Target, a thioredoxin domain-containing protein from Giardia intestinalis: MASMHSTDCLGDSGMRQLDVLVFMPDERTQRLFVVQRQQEFLTAIAIQQPRIAEVRVQMHNMRDKEGYTVKYGITAVPTWVFLRDGRELGRIVLEPQRSFTEEIERILKTSTGE

Starting minibinder, 87 residues: EDLEFKLGLDNGNPELYLEMINIVVEIAQNSESYEEALEAIKKLYKEYKKKVKLSESQKEFYIGLAKLYVYYEFGGVDDEDIEDIVQ

Modelled complex:
């Protein structure tokens, strides 16, 4: 039983958590390319302090055993899907248009109403 | 196989996090074995503890990094071994 209080706990703490689904290629040698992209992703996340207090990361591949690739409409890898409270804020497909930092800032600002 | 981890971010010091990322990636890529990588990552953690008081979020971030890059480089990671890094 987390909180017995009314809705007062919905403030800033809910806005400071981010969930990221990362869809990866199946082949190990292709993963080395994605490792470099993931380093750029992590760097961009670290810069979001203190706006983001915690990021929960799930890594998935294209084998559709859990239905995630169908649920999120994944047709290319790598893909990063950014979520908050189960709602998609945005995504990066293959690579960011300019940089991970700029694209993540855009996704987060759009979700908060600018 | 799926991988899950958390990255804690709470102290407004991105330079430490950026350094952790770069060095942990380098250790994993340059290590010849799973055991060698874990030992090197554990030694690096001890060096950080000597220099700064790490917050719980910084510890969580370091554990997440280790889990991710050991997993990528060696094809798997034992949670018990990762937890041992920060003891």
């Amino acid at each position: 039983m987390a909180s017995m209080h009314s809705t007062d706990c919905l403030g800033d703490s809910g806005m400071r958590q981010l969930d990221v689904l990362v869809f990866m290629p199946d082949e190990r040698t292709q993963r080395l390319f994605v490792v470099q992209r993931q380093q750029e992703f992590l760097t961009a996340i670290a810069i979001q302090q203190p706006r983001i207090a915690e990021v929960r990361v799930q890594m998935h591949n294209m084998r559709d055993k859990e239905g995630y690739t169908v649920k999120y409409g994944i047709t290319a890898v790598p893909t990063w899907v950014f979520l908050r409270d189960g709602r998609e804020l945005g995504r990066i497909v293959l690579e960011p248009q300019r940089s991970f930092t700029e694209e993540i800032e855009r996704i987060l600002k759009t979700s908060t109403g600018e | 196989e799926d991988l899950e981890f958390k990255l804690g971010l709470d102290n407004g010091n991105p330079e430490l996090y950026l350094e952790m990322i770069n060095i942990v990636v380098e250790i994993a890529q340059n290590s010849e074995s799973y055991e060698e990588a874990l030992e090197a990552i554990k030694k690096l953690y001890k060096e950080y503890k000597k220099k700064v008081k790490l917050s719980e979020s910084q510890k969580e971030f370091y554990i997440g990094l280790a889990k991710l890059y050991v997993y990528y480089e060696f094809g798997g990671v034992d949670d018990e071994d990762i937890e041992d890094i920060v003891q």

The site combines a target strand, Glu54 to Asn61, with a helical face carrying Val35, Gln39, Leu42 and Thr43. Binder Leu3, Phe5 and Leu7 pair with the strand through backbone hydrogen bonds, binder Leu9 meets the loop preceding it, and the binder's first and third helices cover the helical face. All structures and binding outcomes here come from prediction, and none has been measured. Each round mutates the parent, the best design so far.

Round 1 tries F5L/Y17G, which ranks far lower than the starting design. In the parent, Phe5 lies against target Val57 and Met59, and Tyr17 in the first helix touches target Gln49. Both side chains shrink, and glycine may also loosen the helix. The variant cannot be placed reliably, so its contacts are unknown.

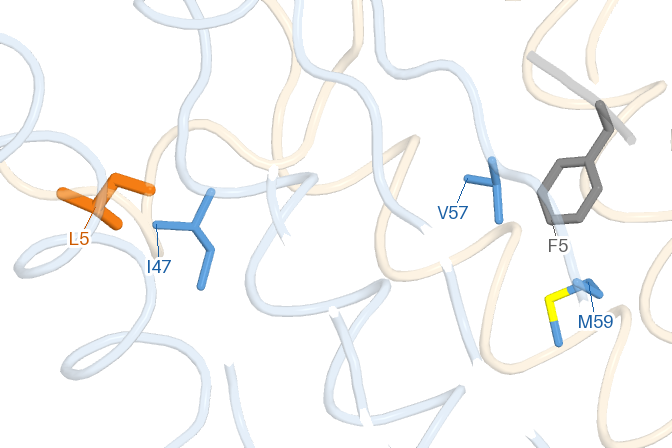
F5L overlaid on the parent's pose near target Ile47, Val57 and Met59, with the old side chain gray, the new one orange and target residues blue. Dashes in these pictures mark polar contacts in a single prediction; the text goes by what most predictions agree on, which may be fewer bonds.

In round 2, F5V/D10E is predicted to be very harmful. Valine probably cannot span the surface that the Phe5 ring covers, while binder Asp10, in a loop, only grazes target Gln49 to begin with. No dependable pose emerges to confirm this reading.

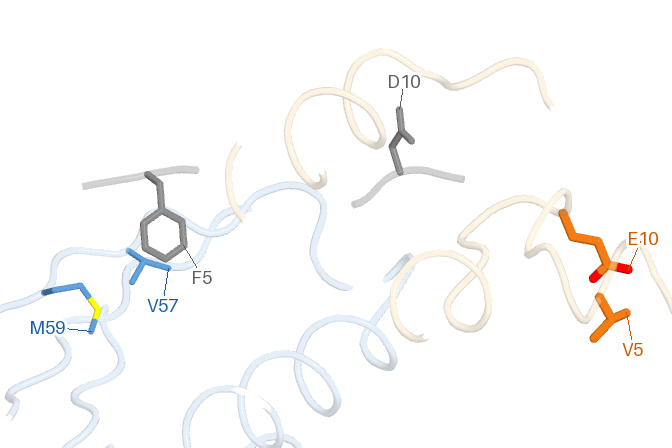
F5V/D10E overlaid on the parent's pose, with target Val57 and Met59.

Round 3, L9F/D10F, underperforms badly in silico. The parent's Leu9 nestles among target Ile45, Gln49, Ile52 and Ala53, and its backbone hydrogen bonds to Ala53. A ring may be too bulky there, but the variant's placement is uncertain and either mutation could be responsible.

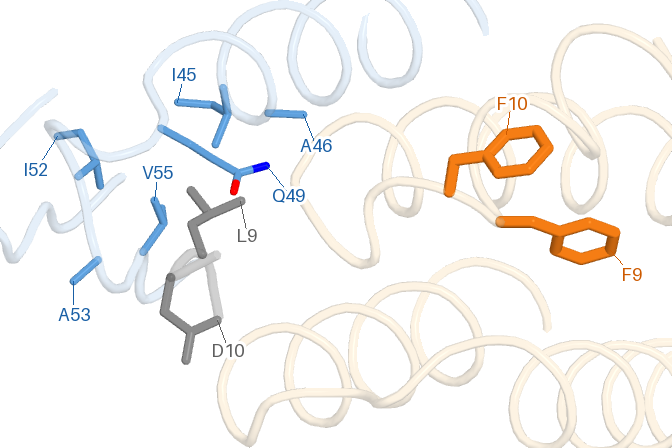
L9F/D10F overlaid on the parent's pose near target Ile45, Gln49, Ile52 and Ala53.

Round 4 brings L3F/L9V, predicted to destabilize the complex greatly. Phe3 keeps leucine's backbone bond and packing with target Met59, whereas Val9 only brushes target Ala53 and Glu54. The contacts point to position 9, where valine seems too short to fill leucine's place.

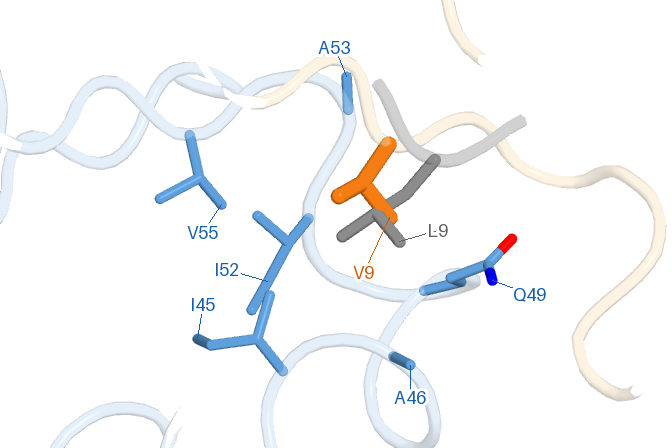
L9V beside target Ile45, Gln49, Ile52 and Ala53.

L9V/L18M, in round 5, ranks far lower. Met18 in the first helix rests on target Thr43 as leucine does, but Val9 has no lasting contact. The binder shifts, and its Gly12 loses a backbone hydrogen bond to target Gln49, consistent with Leu9 holding this loop down.

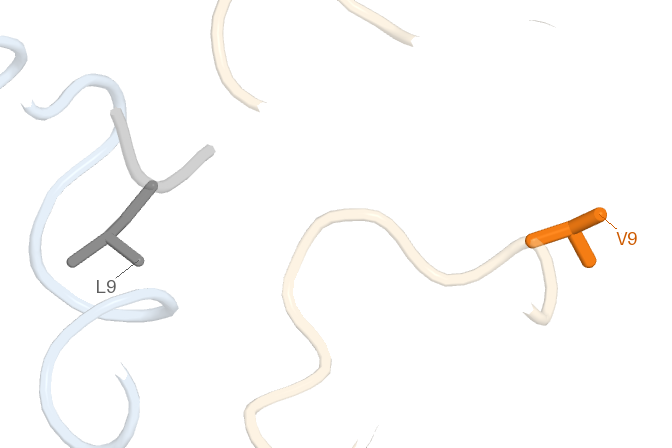
L9V with the parent overlaid on the new pose, and no target residue near enough to draw.

Round 6 tests K6R/N11A, which is predicted to be strongly harmful. The parent's Lys6 skims target Glu54 and Val55, and its Asn11 skims target Gln49. Neither replacement keeps a steady contact, the pose moves, and binder Leu9 stops packing against target Ala53. Such light original contacts do not readily explain so large a drop.

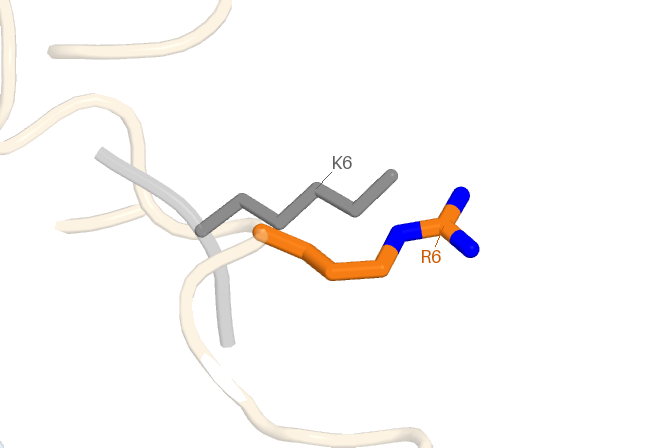
K6R with the parent overlaid on the new pose, and no target residue within drawing range.

In round 7, L9T/I21T underperforms by a wide margin in silico. Thr9 touches target Ile45 and hydrogen bonds to the Ile52 backbone, but gives up leucine's other contacts. In the first helix, position 21 trades target Leu42 for Gln39. New packing by binder Pro14 and Phe61 apparently cannot make up for two smaller, more polar side chains.

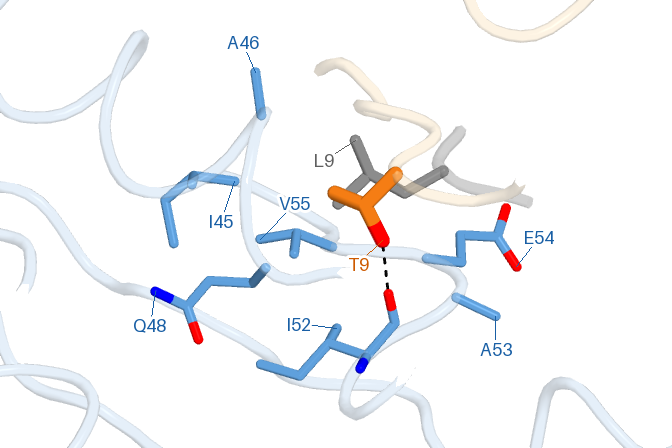
L9T among target Ile45, Ile52, Ala53 and Val55.

Round 8, F5L/L9R, ranks lower. Leu5 keeps the backbone bond to target Val57 and packs against Val57 and Leu42, leaving Met59. Arg9 holds on to target Ala53 but loses Ile45, Gln49 and Ile52. Preserved strand pairing and a new hydrogen bond from binder Asp2 to target His60 may be why the drop is milder than earlier ones.

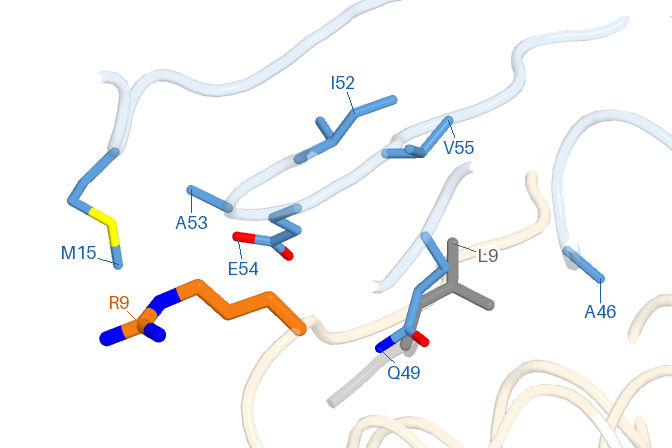
L9R near target Gln49, Ile52, Ala53 and Glu54.

Round 9 introduces L9I/E73D, predicted to be very harmful. The parent's Glu73, in the third helix, has only a glancing contact with target Arg28. Isoleucine branches closer to the backbone than leucine, so shape may matter at position 9, though there is no trustworthy pose in which to check.

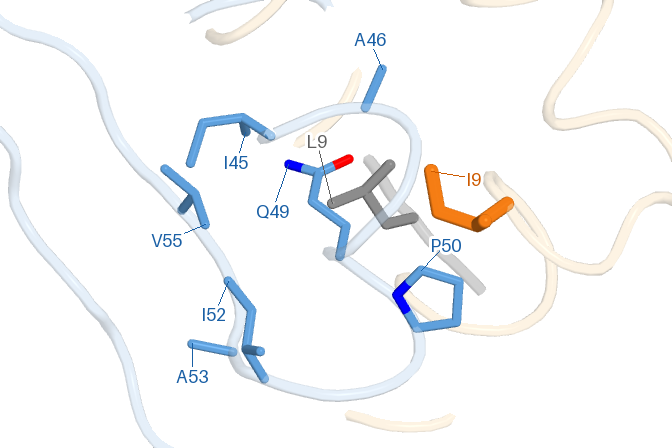
L9I with target Ile45, Gln49, Ile52 and Ala53.

E4D/L9D, in round 10, is predicted to destabilize the complex severely. Asp4 barely reaches target Gln58, against which Glu4 rests. Asp9 retains the backbone bond to target Ala53 but none of leucine's packing, suggesting that a short, charged side chain suits this largely nonpolar spot poorly.

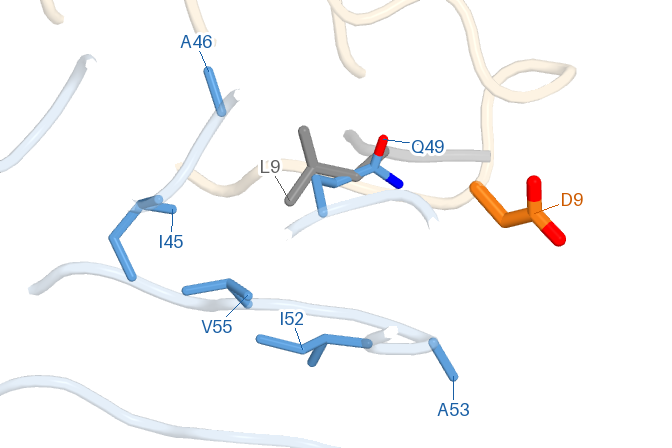
L9D beside target Ile45, Ile52, Ala53 and Val55.

Round 11 tries F5T/P14F, which ranks far below the parent. Pro14 in the binder's first helix lightly touches target Ala46 and Gln49. Threonine offers target Val57 and Met59 much less nonpolar surface than Phe5, a plausible cause, but the variant has no reliable docked position.

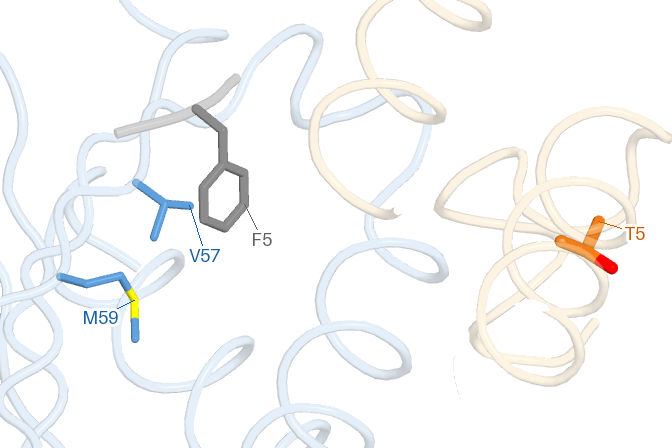
F5T overlaid on the parent's pose, with target Val57 and Met59.

In round 12, Y17L/I21S heavily underperforms in silico. Position 17 exchanges target Gln49 for Ala46, while Ser21 loses isoleucine's packing against target Leu42 and merely grazes Gln39. Reduced cover of the target helix may outweigh a new salt bridge between binder Glu4 and target Arg56.

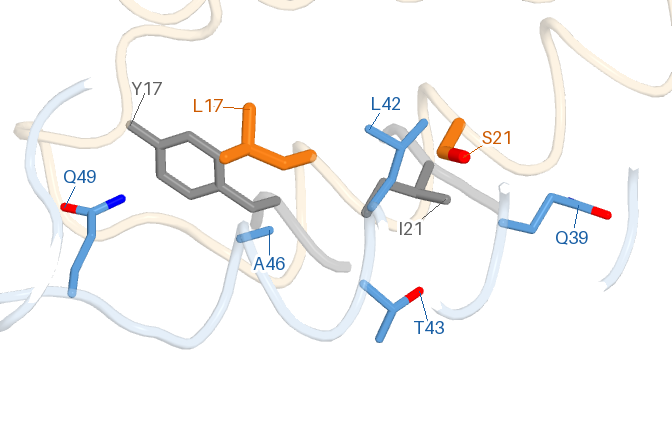
Y17L/I21S facing target Gln39, Leu42, Ala46 and Gln49.

Round 13, F5D/K6R, is predicted to be highly harmful. Aspartate would put a charge where the Phe5 ring meets nonpolar target Val57 and Met59, which is probably costly. The pose is unresolved, and K6R, also present in round 6, may contribute.

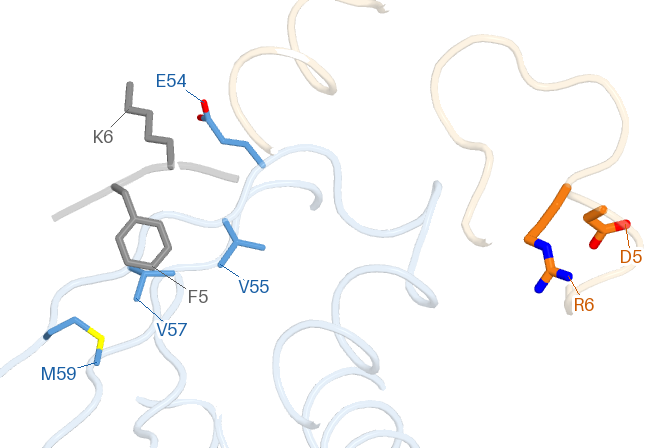
F5D/K6R overlaid on the parent's pose along target Glu54, Val55, Val57 and Met59.

Round 14 tests E1P/D2N, which ranks higher and becomes the parent. The two acidic residues at the binder's N terminus hardly engage the target. Pro1 now rests against target Gln58 and His60, and Asn2 forms a backbone hydrogen bond with target Met59. Securing the end of the strand seems to outweigh the contacts that binder Gly12 and Tyr17 lose with target Gln49, although neither mutation is tested alone.

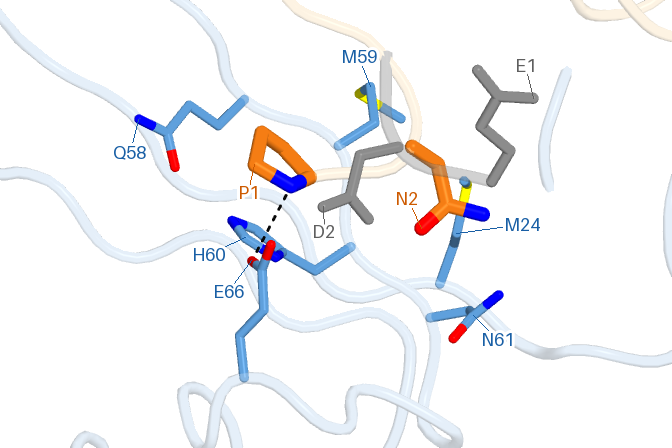
E1P/D2N beside target Gln58, Met59, His60 and Asn61.

P1S/F5M, in round 15, ranks far lower than this new parent. Ser1 gives up proline's packing and only brushes target Met59. Met5 keeps its backbone bond, but its side chain moves from target Val57 and Met59 to Leu42. Both mutations thin the packing along the target strand, which may account for the result.

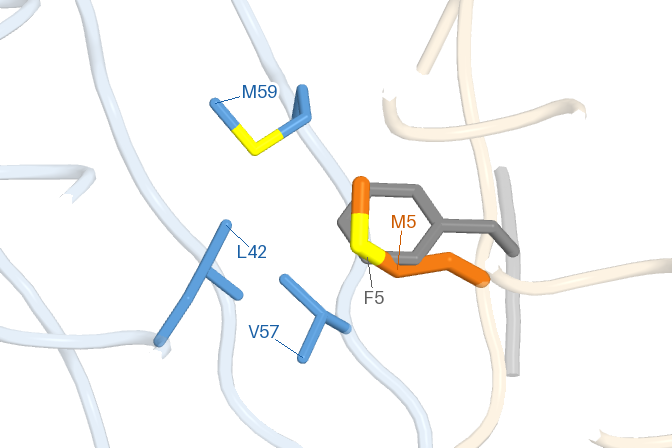
F5M with target Leu42, Val57 and Met59.

Round 16 brings E4L/I21W, predicted to destabilize the complex markedly. In the parent, Glu4 lies against target Gln58, and Ile21 against target Gln39 and Leu42. Tryptophan may be too large to fit between the helices, but without a credible pose the cause stays open.

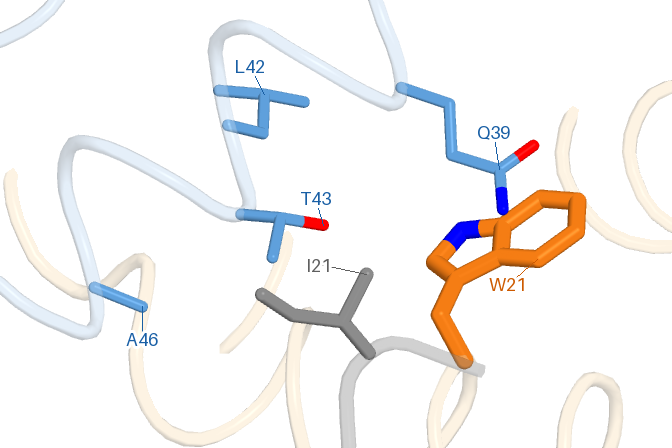
I21W facing target Gln39, Leu42, Thr43 and Ala46.

In round 17, Y72L/E73F outperforms the parent in silico and is carried forward. In the third helix, Leu72 keeps tyrosine's contacts with target Val35 and Gln38 while releasing Met24, Val34 and Met59. Phe73 replaces a salt bridge to target Arg31 with packing against Leu32 and Val35. This end of the target helix appears to reward nonpolar cover, though the credit belongs to the pair.

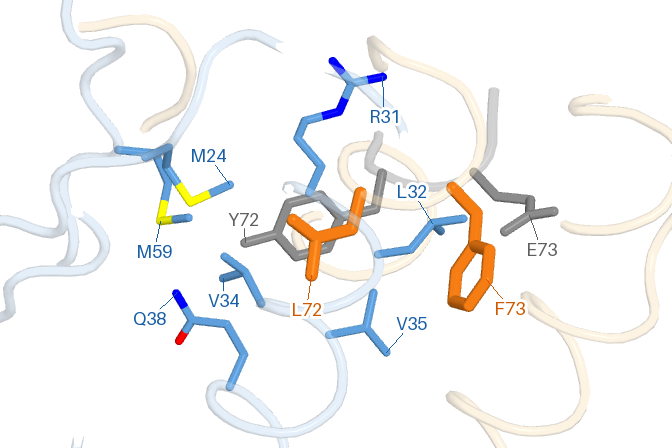
Y72L/E73F near target Arg31, Leu32, Val35 and Gln38.

Round 18, G8A/N11P, is predicted to be very harmful. Ala8, like glycine, hardly touches the target. Pro11 loses asparagine's packing against target Pro50, and binder Leu7 comes away from target Leu42. Both mutations restrict the backbone on either side of binder Leu9, which could strain the loop.

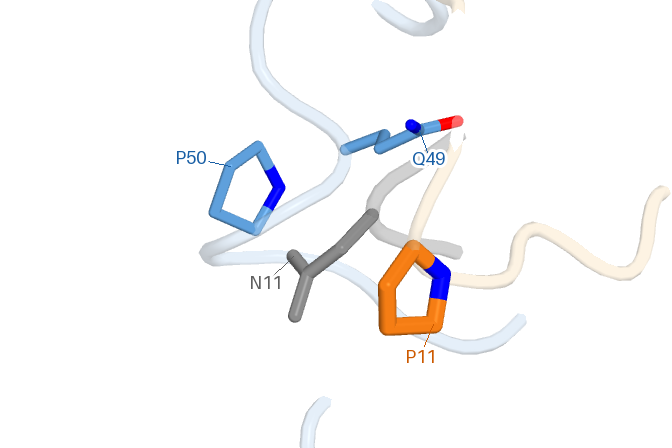
N11P beside target Gln49 and Pro50.

Round 19 tries P14E/I85L, which is predicted to be harmless, ranking about level with the parent, and is not kept. Neither original residue has a steady target contact in this parent. Glu14 gains one with target Ile47 to no evident benefit, and Leu85 in the fourth helix stays off the interface.

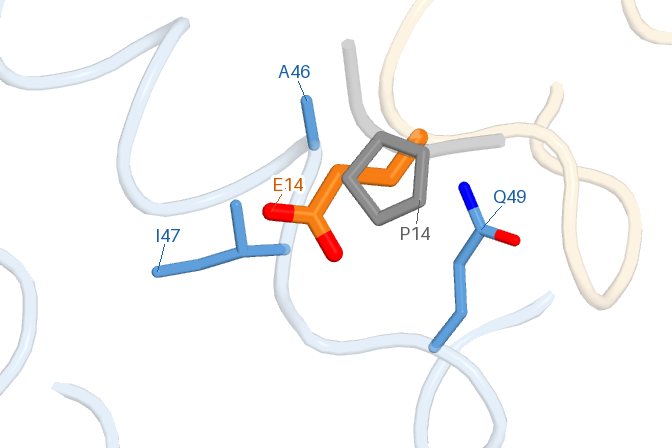
P14E near target Ala46, Ile47 and Gln49.

The best design overall carries E1P/D2N/Y72L/E73F and ranks far higher in silico than the start: PNLEFKLGLDNGNPELYLEMINIVVEIAQNSESYEEALEAIKKLYKEYKKKVKLSESQKEFYIGLAKLYVYLFFGGVDDEDIEDIVQ

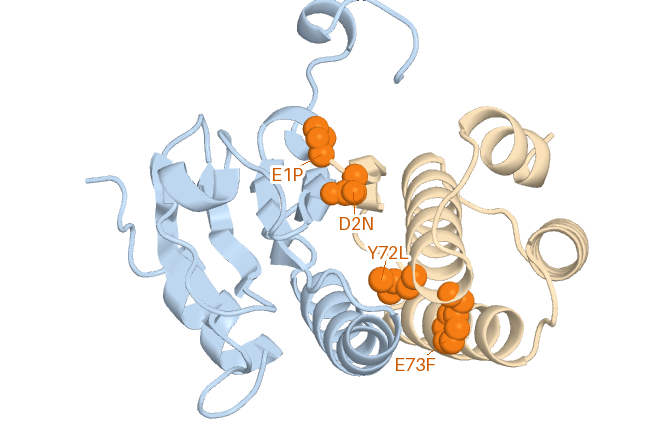
The final complex, with the target pale blue, the binder pale orange and side chains that differ from the start as orange spheres.

The predictions favor a binder that pairs its backbone with target Ala53, Val55, Val57 and Met59 and backs that pairing with closely fitting nonpolar side chains: Leu3, Phe5, Leu7 and Leu9. Every variant replacing Phe5 or Leu9 ranks lower, though always alongside a second mutation. The likely needs are an aromatic ring over target Val57 and Met59, and leucine's particular shape against target Ile45 and Ile52. At the binder's tip, Pro1 with Asn2 is preferred to two acids.

On the helical face, the predictions favor a mid-sized hydrophobic residue, binder Ile21, against target Gln39 and Leu42, and the nonpolar pair Leu72 and Phe73 over target Leu32, Val35 and Gln38. They argue against smaller or charged side chains at binder positions 5 and 9, added bulk or altered branching at 9, small polar or very large residues at 21, and stiffening the backbone around Leu9.